# Mutations in a minibinder against the delta subunit of pyruvate ferredoxin oxidoreductase

The binder covers a largely hydrophobic surface of helices and adjoining loops, bordered by polar and charged side chains, on the delta subunit of a bacterial pyruvate ferredoxin oxidoreductase. It has 93 residues and meets this surface with its first two helices. All structures here are models, and every effect on binding is predicted from them rather than measured.

Target sequence: MYYVAKVDQEKCATYNCRQCTLFCPEANTLMFDEDKNAAYVVEDRCKGCALCVYVCSDLLKRDCITMEMVT

Starting binder sequence: HFNGKKEYKKILDLLMLHVLKIIAKYLKDSKKREEALKKIAKEKHKAHRIIKKAKSAKEAKEAIRKAAKNIAKILKKFGAKDYKKVINFAKNQ

Here is the predicted structure of the unmutated complex.
Amino acid sequence: MYYVAKVDQEKCATYNCRQCTLFCPEANTLMFDEDKNAAYVVEDRCKGCALCVYVCSDLLKRDCITMEMVT
Amino acid sequence: HFNGKKEYKKILDLLMLHVLKIIAKYLKDSKKREEALKKIAKEKHKAHRIIKKAKSAKEAKEAIRKAAKNIAKILKKFGAKDYKKVINFAKNQ
């Protein structure tokens, strides 16, 4: 049982934003998909720190990223 | 050869966490927050490149201190009152 970040890519794509990818502390984990114009998470690398949610939701008010439990 | 690069990358990431908290406390407009974040990300990436190439602990520490000074100037320009805490954190290396 652990938490990973998940990006609503359809919503994310409307902002032309990749700010969350610039602050993720795990290398090659929160990345940008140029074809979808949205961020995505490599889930097996995500450590569940929620910093990307803080940037996207708390700071930028875009609400594109949530933390979801994996079972 | 220098094998402390992971430790100094972790310190740089912790510095960024402090910076994000200062942005949240003092910059209330989300457009200004985004503008500040873009400038600060550039400083983070510059410091990270130097840390990856550092030949000594001294070089890695200096990269963090320089990033902290430049980020403090950015935060001051955007009106954040606690910007000097960024410099103080870096002095603790």

Each trial mutates the working design, the best binder up to that point, and is compared with it.

## Trial 1: Tryptophan in place of Leu37

Tryptophan in place of Leu37 is expected to reduce affinity sharply. From the binder's second helix, the leucine packs against target Phe23 and Leu60, whereas the variant cannot be placed on the target with confidence. The rigid indole is probably too bulky for this spot, and Leu37 stays.

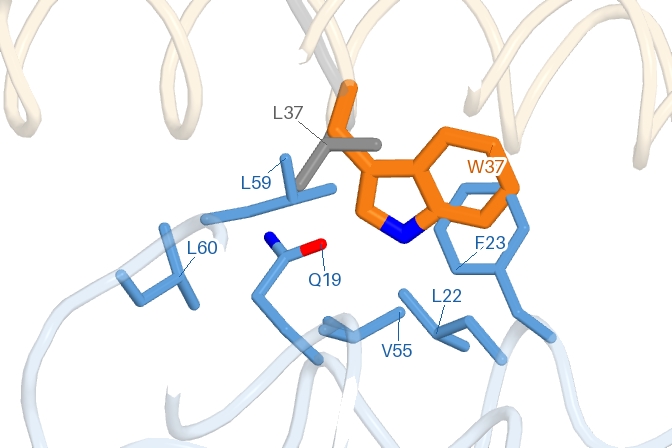
Tryptophan in place of Leu37, overlaid on the earlier pose near target Phe23, Leu59 and Leu60, with the old side chain gray, the new one orange and target residues blue. The close-ups each come from a single predicted structure, whose polar contacts are dashed; the discussion ignores those that don't recur across predictions.

## Trial 2: Methionine in place of Leu17, leucine in place of Glu34

With methionine in place of Leu17 and leucine in place of Glu34, predicted affinity is lower. Leu17, in the first helix, only grazes target Leu51. Glu34, in the second, rests against target Gln19 and Leu60 and forms a salt bridge with target Arg62. No reliable binding mode emerges, possibly because leucine cannot pair with that arginine. Both mutations are dropped.

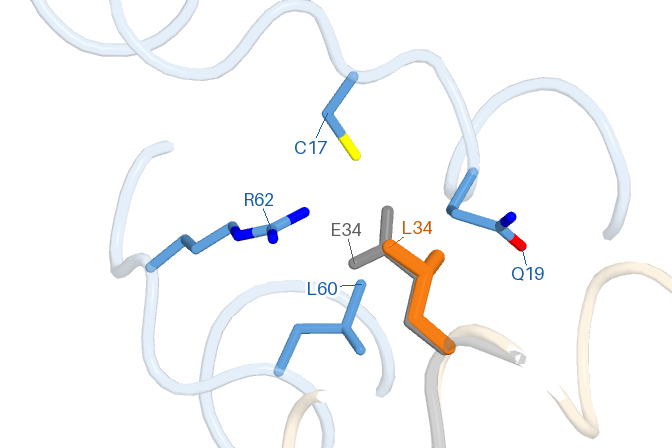
Leucine in place of Glu34, overlaid on the earlier pose near target Gln19, Leu60 and Arg62.

## Trial 3: Methionine in place of Glu34, lysine in place of Ile40

Methionine in place of Glu34, together with lysine in place of Ile40, scores far below the working design. Methionine offers length but no charge for target Arg62, while lysine puts a charge where isoleucine brushes target Phe23. Either could account for the poorly defined complex, and neither is kept.

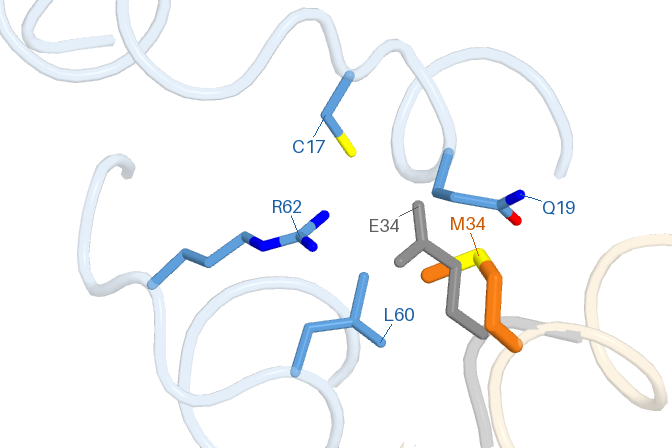
Methionine in place of Glu34, overlaid on the earlier pose near target Gln19, Leu60 and Arg62.

## Trial 4: Glutamate in place of Asp13, tyrosine in place of Arg33

Glutamate in place of Asp13 and tyrosine in place of Arg33 are together strongly disfavored by the calculation. Asp13 lies against target Pro25. Arg33, although near the like charge of target Lys61, leans on target Leu59 and hydrogen-bonds to the backbone of target Asp58 and Leu59. Tyrosine may be unable to reproduce those bonds, but the uncertain pose leaves the cause open. The pair is discarded.

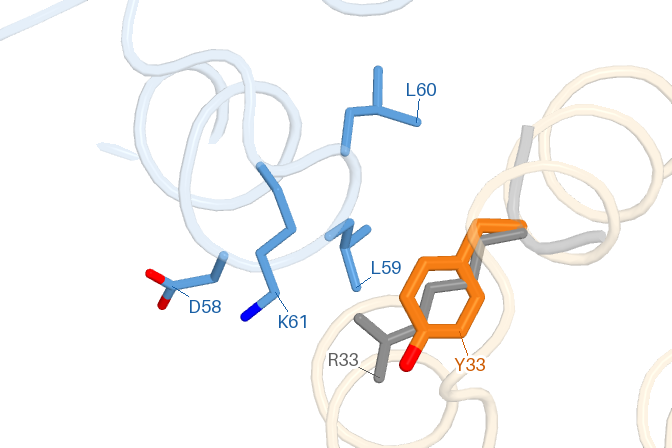
Tyrosine in place of Arg33, with target Asp58, Leu59, Leu60 and Lys61.

## Trial 5: Tyrosine in place of Asp13, methionine in place of Leu20, arginine in place of Glu62

Tyrosine in place of Asp13, methionine in place of Leu20 and arginine in place of Glu62 are jointly expected to enhance affinity. Tyr13 keeps the contact with target Pro25 and adds Cys49 and Leu51. Met20 retains leucine's partners, target Phe23 and Leu51, and extends to Tyr54, Val55 and Leu59. Binder position 62, in the third helix, has no steady contact before or after.

Elsewhere, binder Leu37 gains target Leu59, and binder Lys38 gains target Gln19. A broad ring and a flexible chain plausibly cover the hydrophobic surface more fully, though their contributions are not separated. All three mutations enter the working design.

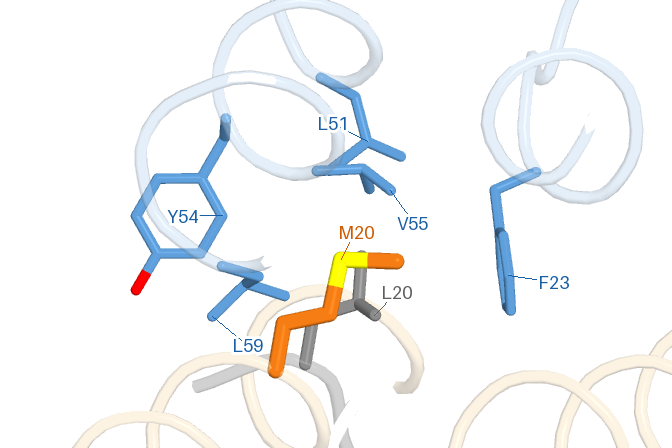
Methionine in place of Leu20, with target Phe23, Leu51, Tyr54, Val55 and Leu59.

## Trial 6: Arginine in place of Met16, threonine in place of Glu34

Predicted affinity is much lower with arginine in place of Met16 and threonine in place of Glu34. Met16 packs against target Phe23, where a charge may be costly to bury, and threonine cannot replace the salt bridge to target Arg62. The model finds no convincing arrangement, and both original residues remain.

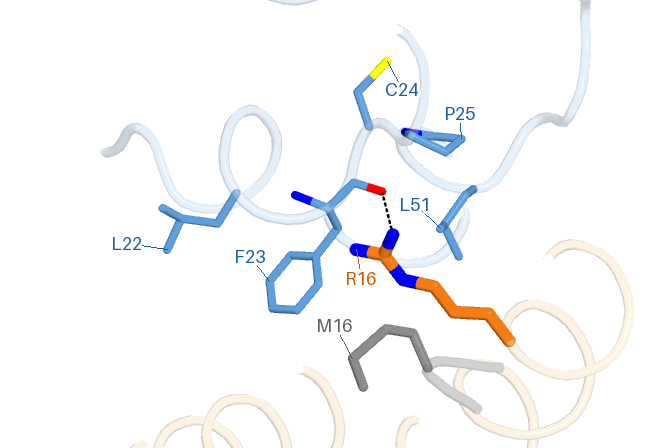
Arginine in place of Met16, with target Leu22, Phe23, Pro25 and Leu51.

## Trial 7: Isoleucine in place of Ala24, arginine in place of Lys38

Combining isoleucine in place of Ala24 with arginine in place of Lys38 is heavily disfavored by the calculation. Ala24 lightly touches target Tyr54 and Leu59, and Lys38 lies along target Gln19. Isoleucine branches close to the backbone and might crowd the interface, but without a dependable pose this is conjecture. Neither mutation is retained.

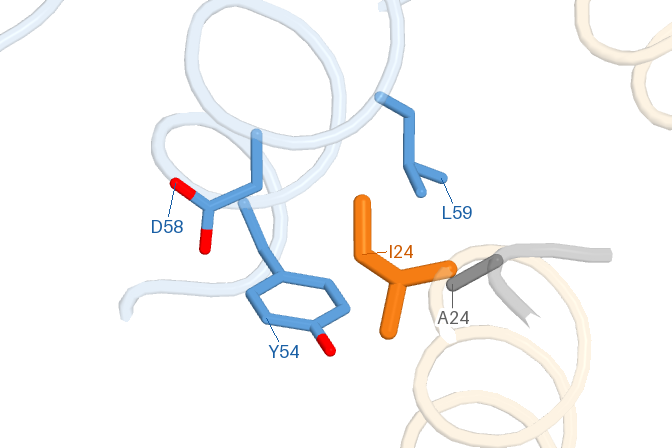
Isoleucine in place of Ala24, with target Tyr54, Asp58 and Leu59.

## Trial 8: Leucine in place of Ser30

Leucine in place of Ser30 scores above the working design. The serine, in the second helix, by now scarcely reaches target Leu59 and Leu60. Leucine packs against target Leu60 and Lys61, presumably because its larger nonpolar side chain spans the gap and can lie along the lysine's hydrocarbon stem. Leu30 is carried forward.

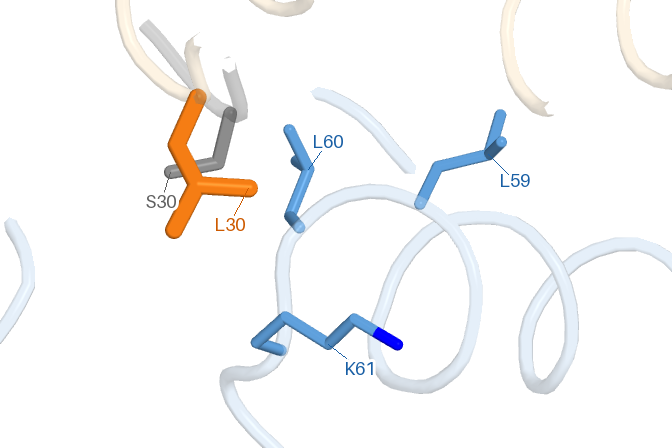
Leucine in place of Ser30, with target Leu59, Leu60 and Lys61.

## Trial 9: Tryptophan in place of Ala41

For tryptophan in place of Ala41, predicted affinity is far lower. Alanine sits against target Leu22 and Phe23. Tryptophan hydrogen-bonds to the backbone of target Leu22 and touches Phe23, Cys24, Pro25 and Leu51, but the binder shifts.

Binder Met16, Leu17 and Ile23 gain contacts with target Leu51, Tyr54 and Phe23, respectively. Meanwhile, binder Tyr13 loses target Pro25, Met16 loses target Phe23, and Met20 loses target Leu59. The ring appears to make its contacts at the expense of the overall fit, so Ala41 stays.

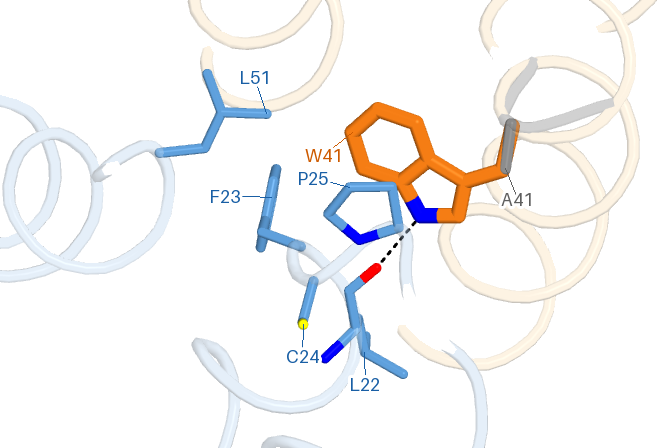
Tryptophan in place of Ala41, with the old binder overlaid on the new pose, near target Leu22, Phe23, Pro25 and Leu51.

## Trial 10: Isoleucine in place of Leu17, aspartate in place of Lys52

The calculation favors isoleucine in place of Leu17 combined with aspartate in place of Lys52. Ile17 packs against target Leu51, which leucine only skimmed. Position 52, in the second helix, has no lasting target contact with either residue. Closer packing may explain the gain, although an indirect effect of the charge reversal cannot be excluded. Both mutations are adopted.

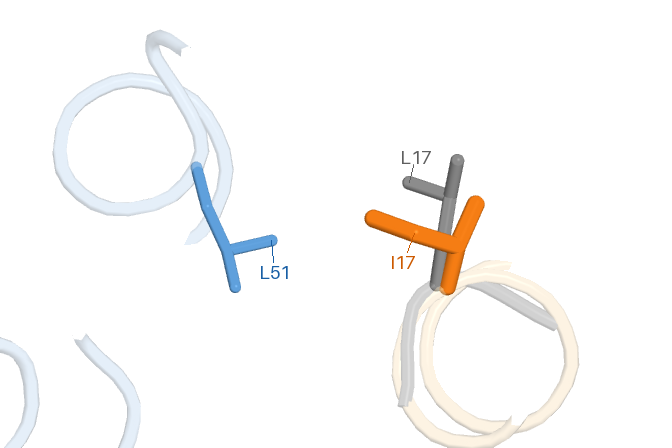
Isoleucine in place of Leu17, with target Leu51.

## Trial 11: Asparagine in place of Glu34

A large reduction in affinity is expected from asparagine in place of Glu34. The glutamate now has a backbone hydrogen bond and packing contact with target Gln19, besides its salt bridge to target Arg62. Asparagine is polar but neutral, and leaves the binder's placement unresolved. This single mutation suggests that polarity without charge is insufficient here. Glu34 remains.

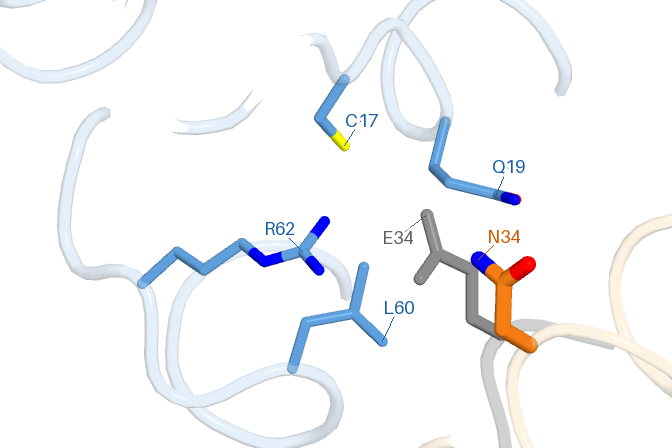
Asparagine in place of Glu34, overlaid on the earlier pose near target Gln19, Leu60 and Arg62.

## Trial 12: Serine in place of Leu30 and Glu34, histidine in place of Lys44

A variant with serine in place of both Leu30 and Glu34, and histidine in place of Lys44, scores far below the working design. It removes the leucine that meets target Leu60 and Lys61, the charge paired with target Arg62, and the lysine that hydrogen-bonds to the backbone of target Leu22. No credible complex results, and the loss cannot be assigned to any one mutation. All are set aside.

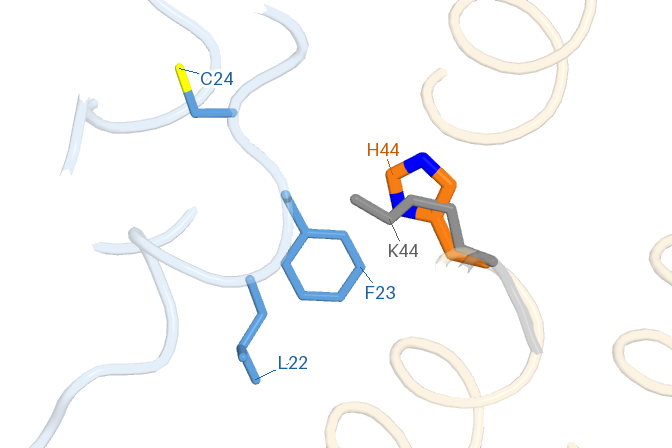
Histidine in place of Lys44, overlaid on the earlier pose near target Leu22, Phe23 and Cys24.

## Trial 13: Tyrosine in place of Met20

Tyrosine in place of Met20 is strongly disfavored by the calculation. Methionine nestles among target Phe23, Leu51, Tyr54, Val55 and Leu59, while the tyrosine variant has no well-defined position. A site that accepts leucine and methionine may lack room for a rigid ring with a polar tip. Met20 is kept.

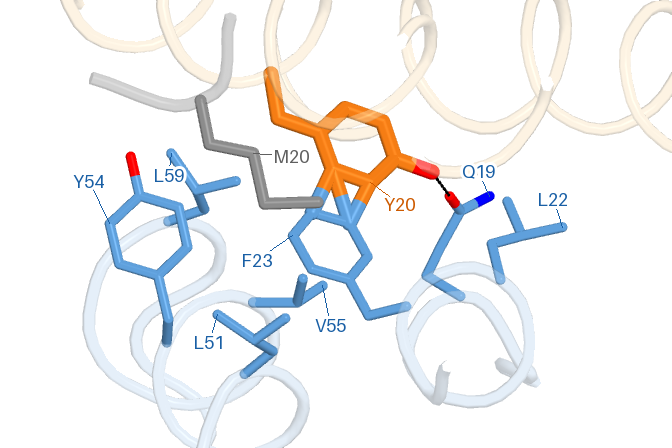
Tyrosine in place of Met20, with target Phe23, Leu51, Tyr54, Val55 and Leu59.

## Trial 14: Lysine in place of Leu37, serine in place of Ala41

With lysine in place of Leu37 and serine in place of Ala41, predicted affinity is much lower. Leu37 contacts target Phe23, Leu59 and Leu60, and Ala41 contacts target Leu22 and Phe23. Presenting a charge and a hydroxyl to this nonpolar surface probably explains why the modelled complex becomes unreliable. The working design is unchanged.

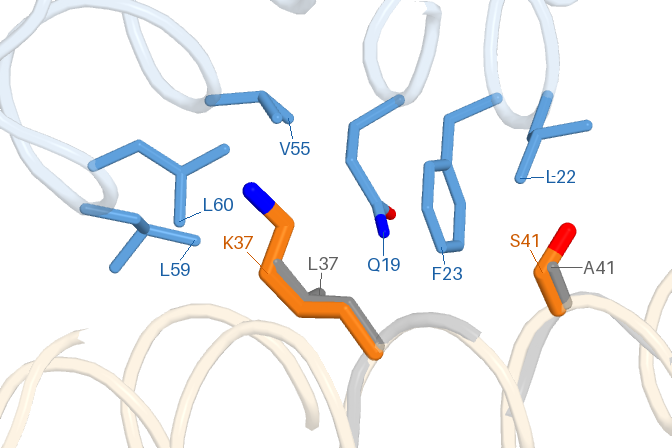
Lysine in place of Leu37 and serine in place of Ala41, overlaid on the earlier pose near target Leu22, Phe23, Leu59 and Leu60.

## Trial 15: Lysine in place of Ala24, aspartate in place of Glu34

Lysine in place of Ala24, paired with aspartate in place of Glu34, is expected to enhance affinity. Lys24 packs against target Tyr54 and Leu59, which alanine hardly reached, and forms a salt bridge with target Asp58. Its unbranched stem and charged tip seem suited to this border of the hydrophobic patch.

Asp34 preserves the salt bridge to target Arg62 and the backbone hydrogen bond to target Gln19, and trades packing on that glutamine for a further hydrogen bond. Either mutation or both may supply the gain, and both join the working design.

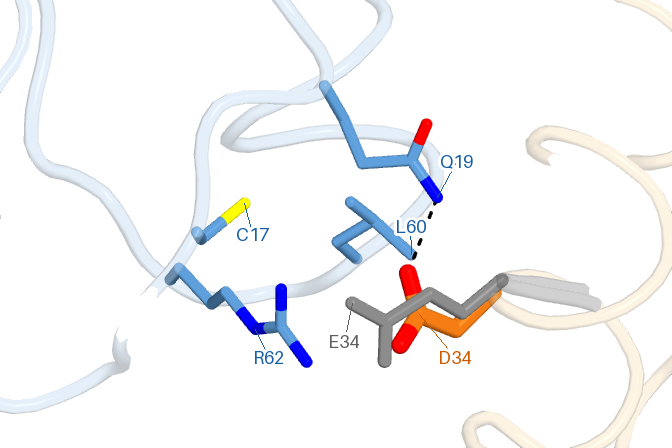
Aspartate in place of Glu34, with target Gln19, Leu60 and Arg62.

## Trial 16: Phenylalanine in place of Tyr8, leucine in place of Lys9

Phenylalanine in place of Tyr8 and leucine in place of Lys9 leave predicted affinity essentially unchanged. Lys9 hydrogen-bonds to the backbone of target Pro25 in the starting design, but by now neither of these first-helix positions holds a steady contact. The replacements make none either and are not taken up.

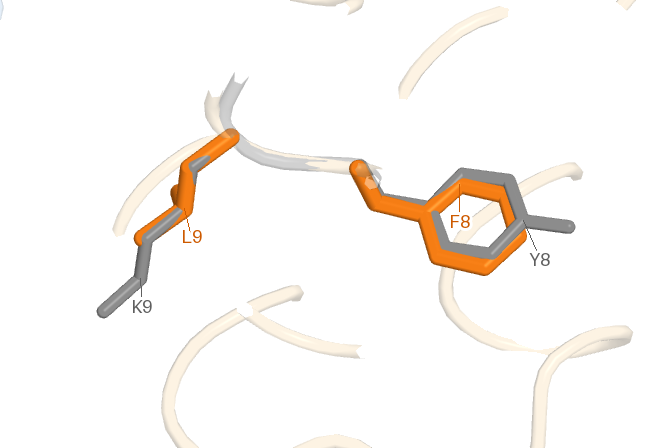
Phenylalanine in place of Tyr8 and leucine in place of Lys9, with no target residue close enough to be drawn.

## Trial 17: Isoleucine in place of His18, lysine in place of His45

Isoleucine in place of His18, with lysine in place of His45, scores about level with the working design. Position 18 makes no persistent target contact in either form. Lys45 loses the histidine's packing and backbone hydrogen bond with target Leu22, while binder Ile40 gains contact with target Phe23. The His45 contacts may therefore be dispensable or compensated. Both histidines stay.

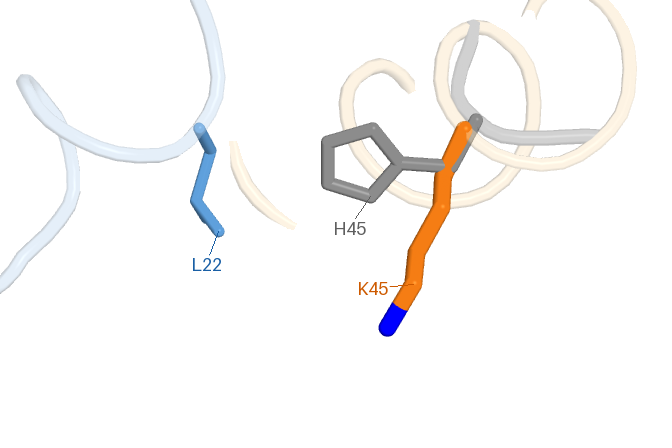
Lysine in place of His45, with target Leu22.

## Trial 18: Serine in place of Leu37

Serine in place of Leu37 is expected to reduce affinity. It hydrogen-bonds to target Gln19 but gives up the packing against target Phe23, Leu59 and Leu60. Binder Tyr13 also loses target Pro25, and Met20 loses target Leu51 and Leu59. New contacts from binder Ile23, Lys24 and Ile40, to target Leu59, Asp58 and Phe23 respectively, apparently do not compensate. Leu37 is retained, and the variants here suggest a need for a nonpolar side chain of moderate size.

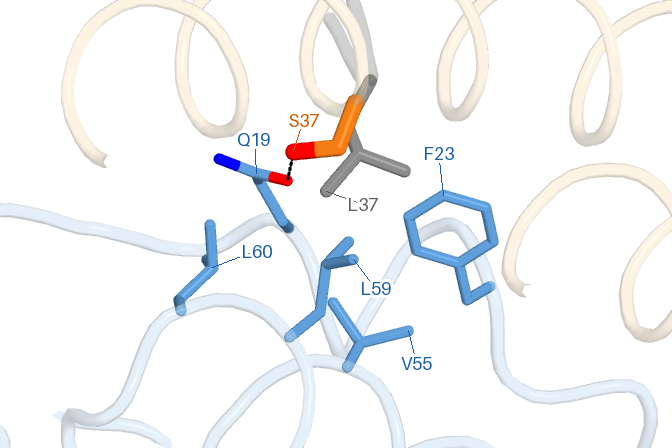
Serine in place of Leu37, with target Gln19, Phe23, Leu59 and Leu60.

## Trial 19: Isoleucine in place of Met16, arginine in place of Lys38

The calculation is indifferent to isoleucine in place of Met16 combined with arginine in place of Lys38. Isoleucine packs against target Phe23 as methionine does, and arginine, like lysine, only brushes target Gln19. The tolerance of Arg38 here hints that Ile24 was the greater problem in trial 7, although the background differs. Neither mutation is carried forward.

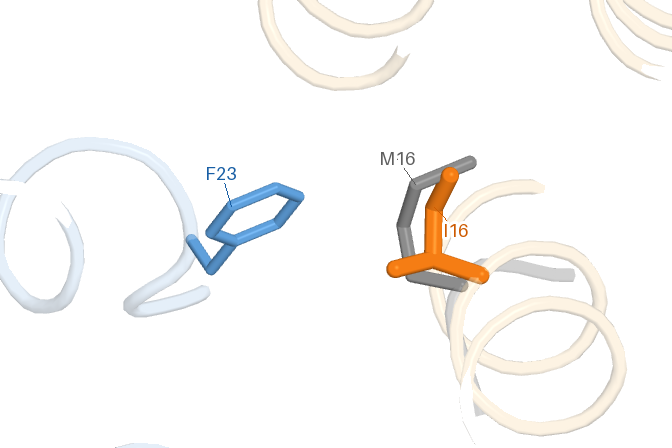
Isoleucine in place of Met16, with target Phe23.

## The final design

The best design overall comes from trial 15. It scores far above the starting binder, and its interface is predicted with confidence. It carries the new residues Tyr13, Ile17, Met20, Lys24, Leu30, Asp34, Asp52 and Arg62.

Final binder sequence: HFNGKKEYKKILYLLMIHVMKIIKKYLKDLKKRDEALKKIAKEKHKAHRIIDKAKSAKEAKRAIRKAAKNIAKILKKFGAKDYKKVINFAKNQ

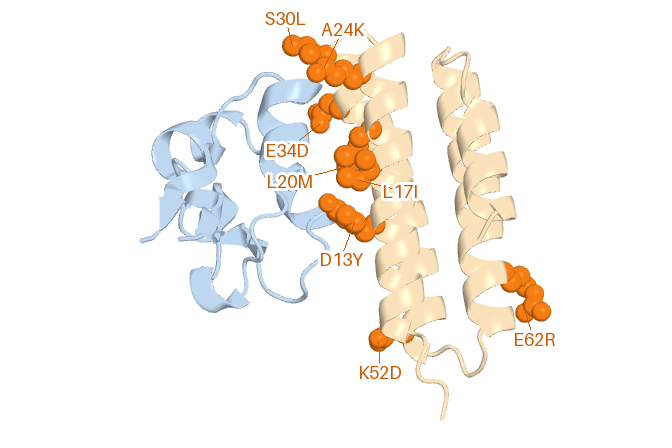
The final complex, with the target pale blue, the binder pale orange and side chains that differ from the start as orange spheres.

## What the target wants from a binder

The predictions favor closely fitted nonpolar side chains over target Phe23, Leu51, Leu59 and Leu60. On the binder, this means a flexible methionine at 20, leucine at 30 and 37, methionine or isoleucine at 16, and a small alanine at 41. Tyrosine at 13, covering target Pro25, Cys49 and Leu51, and isoleucine at 17 belong to favored combinations, although the latter's contact is not prominent in the final model.

Around this core, the predictions favor an acidic residue at binder position 34, facing target Arg62 and Gln19. Every variant with a neutral residue there scores lower, though only asparagine is tested alone. Binder Lys24 pairs with target Asp58, while binder Arg33 and Lys44 hydrogen-bond to the target backbone, and each is lost or introduced only alongside other mutations.

The changes to avoid, by these calculations, are large rings at binder positions 20, 37 and 41, polar or charged residues in the hydrophobic core, and loss of the negative charge at 34. The substitutions tried at binder positions 8, 9, 18 and 45 make little predicted difference.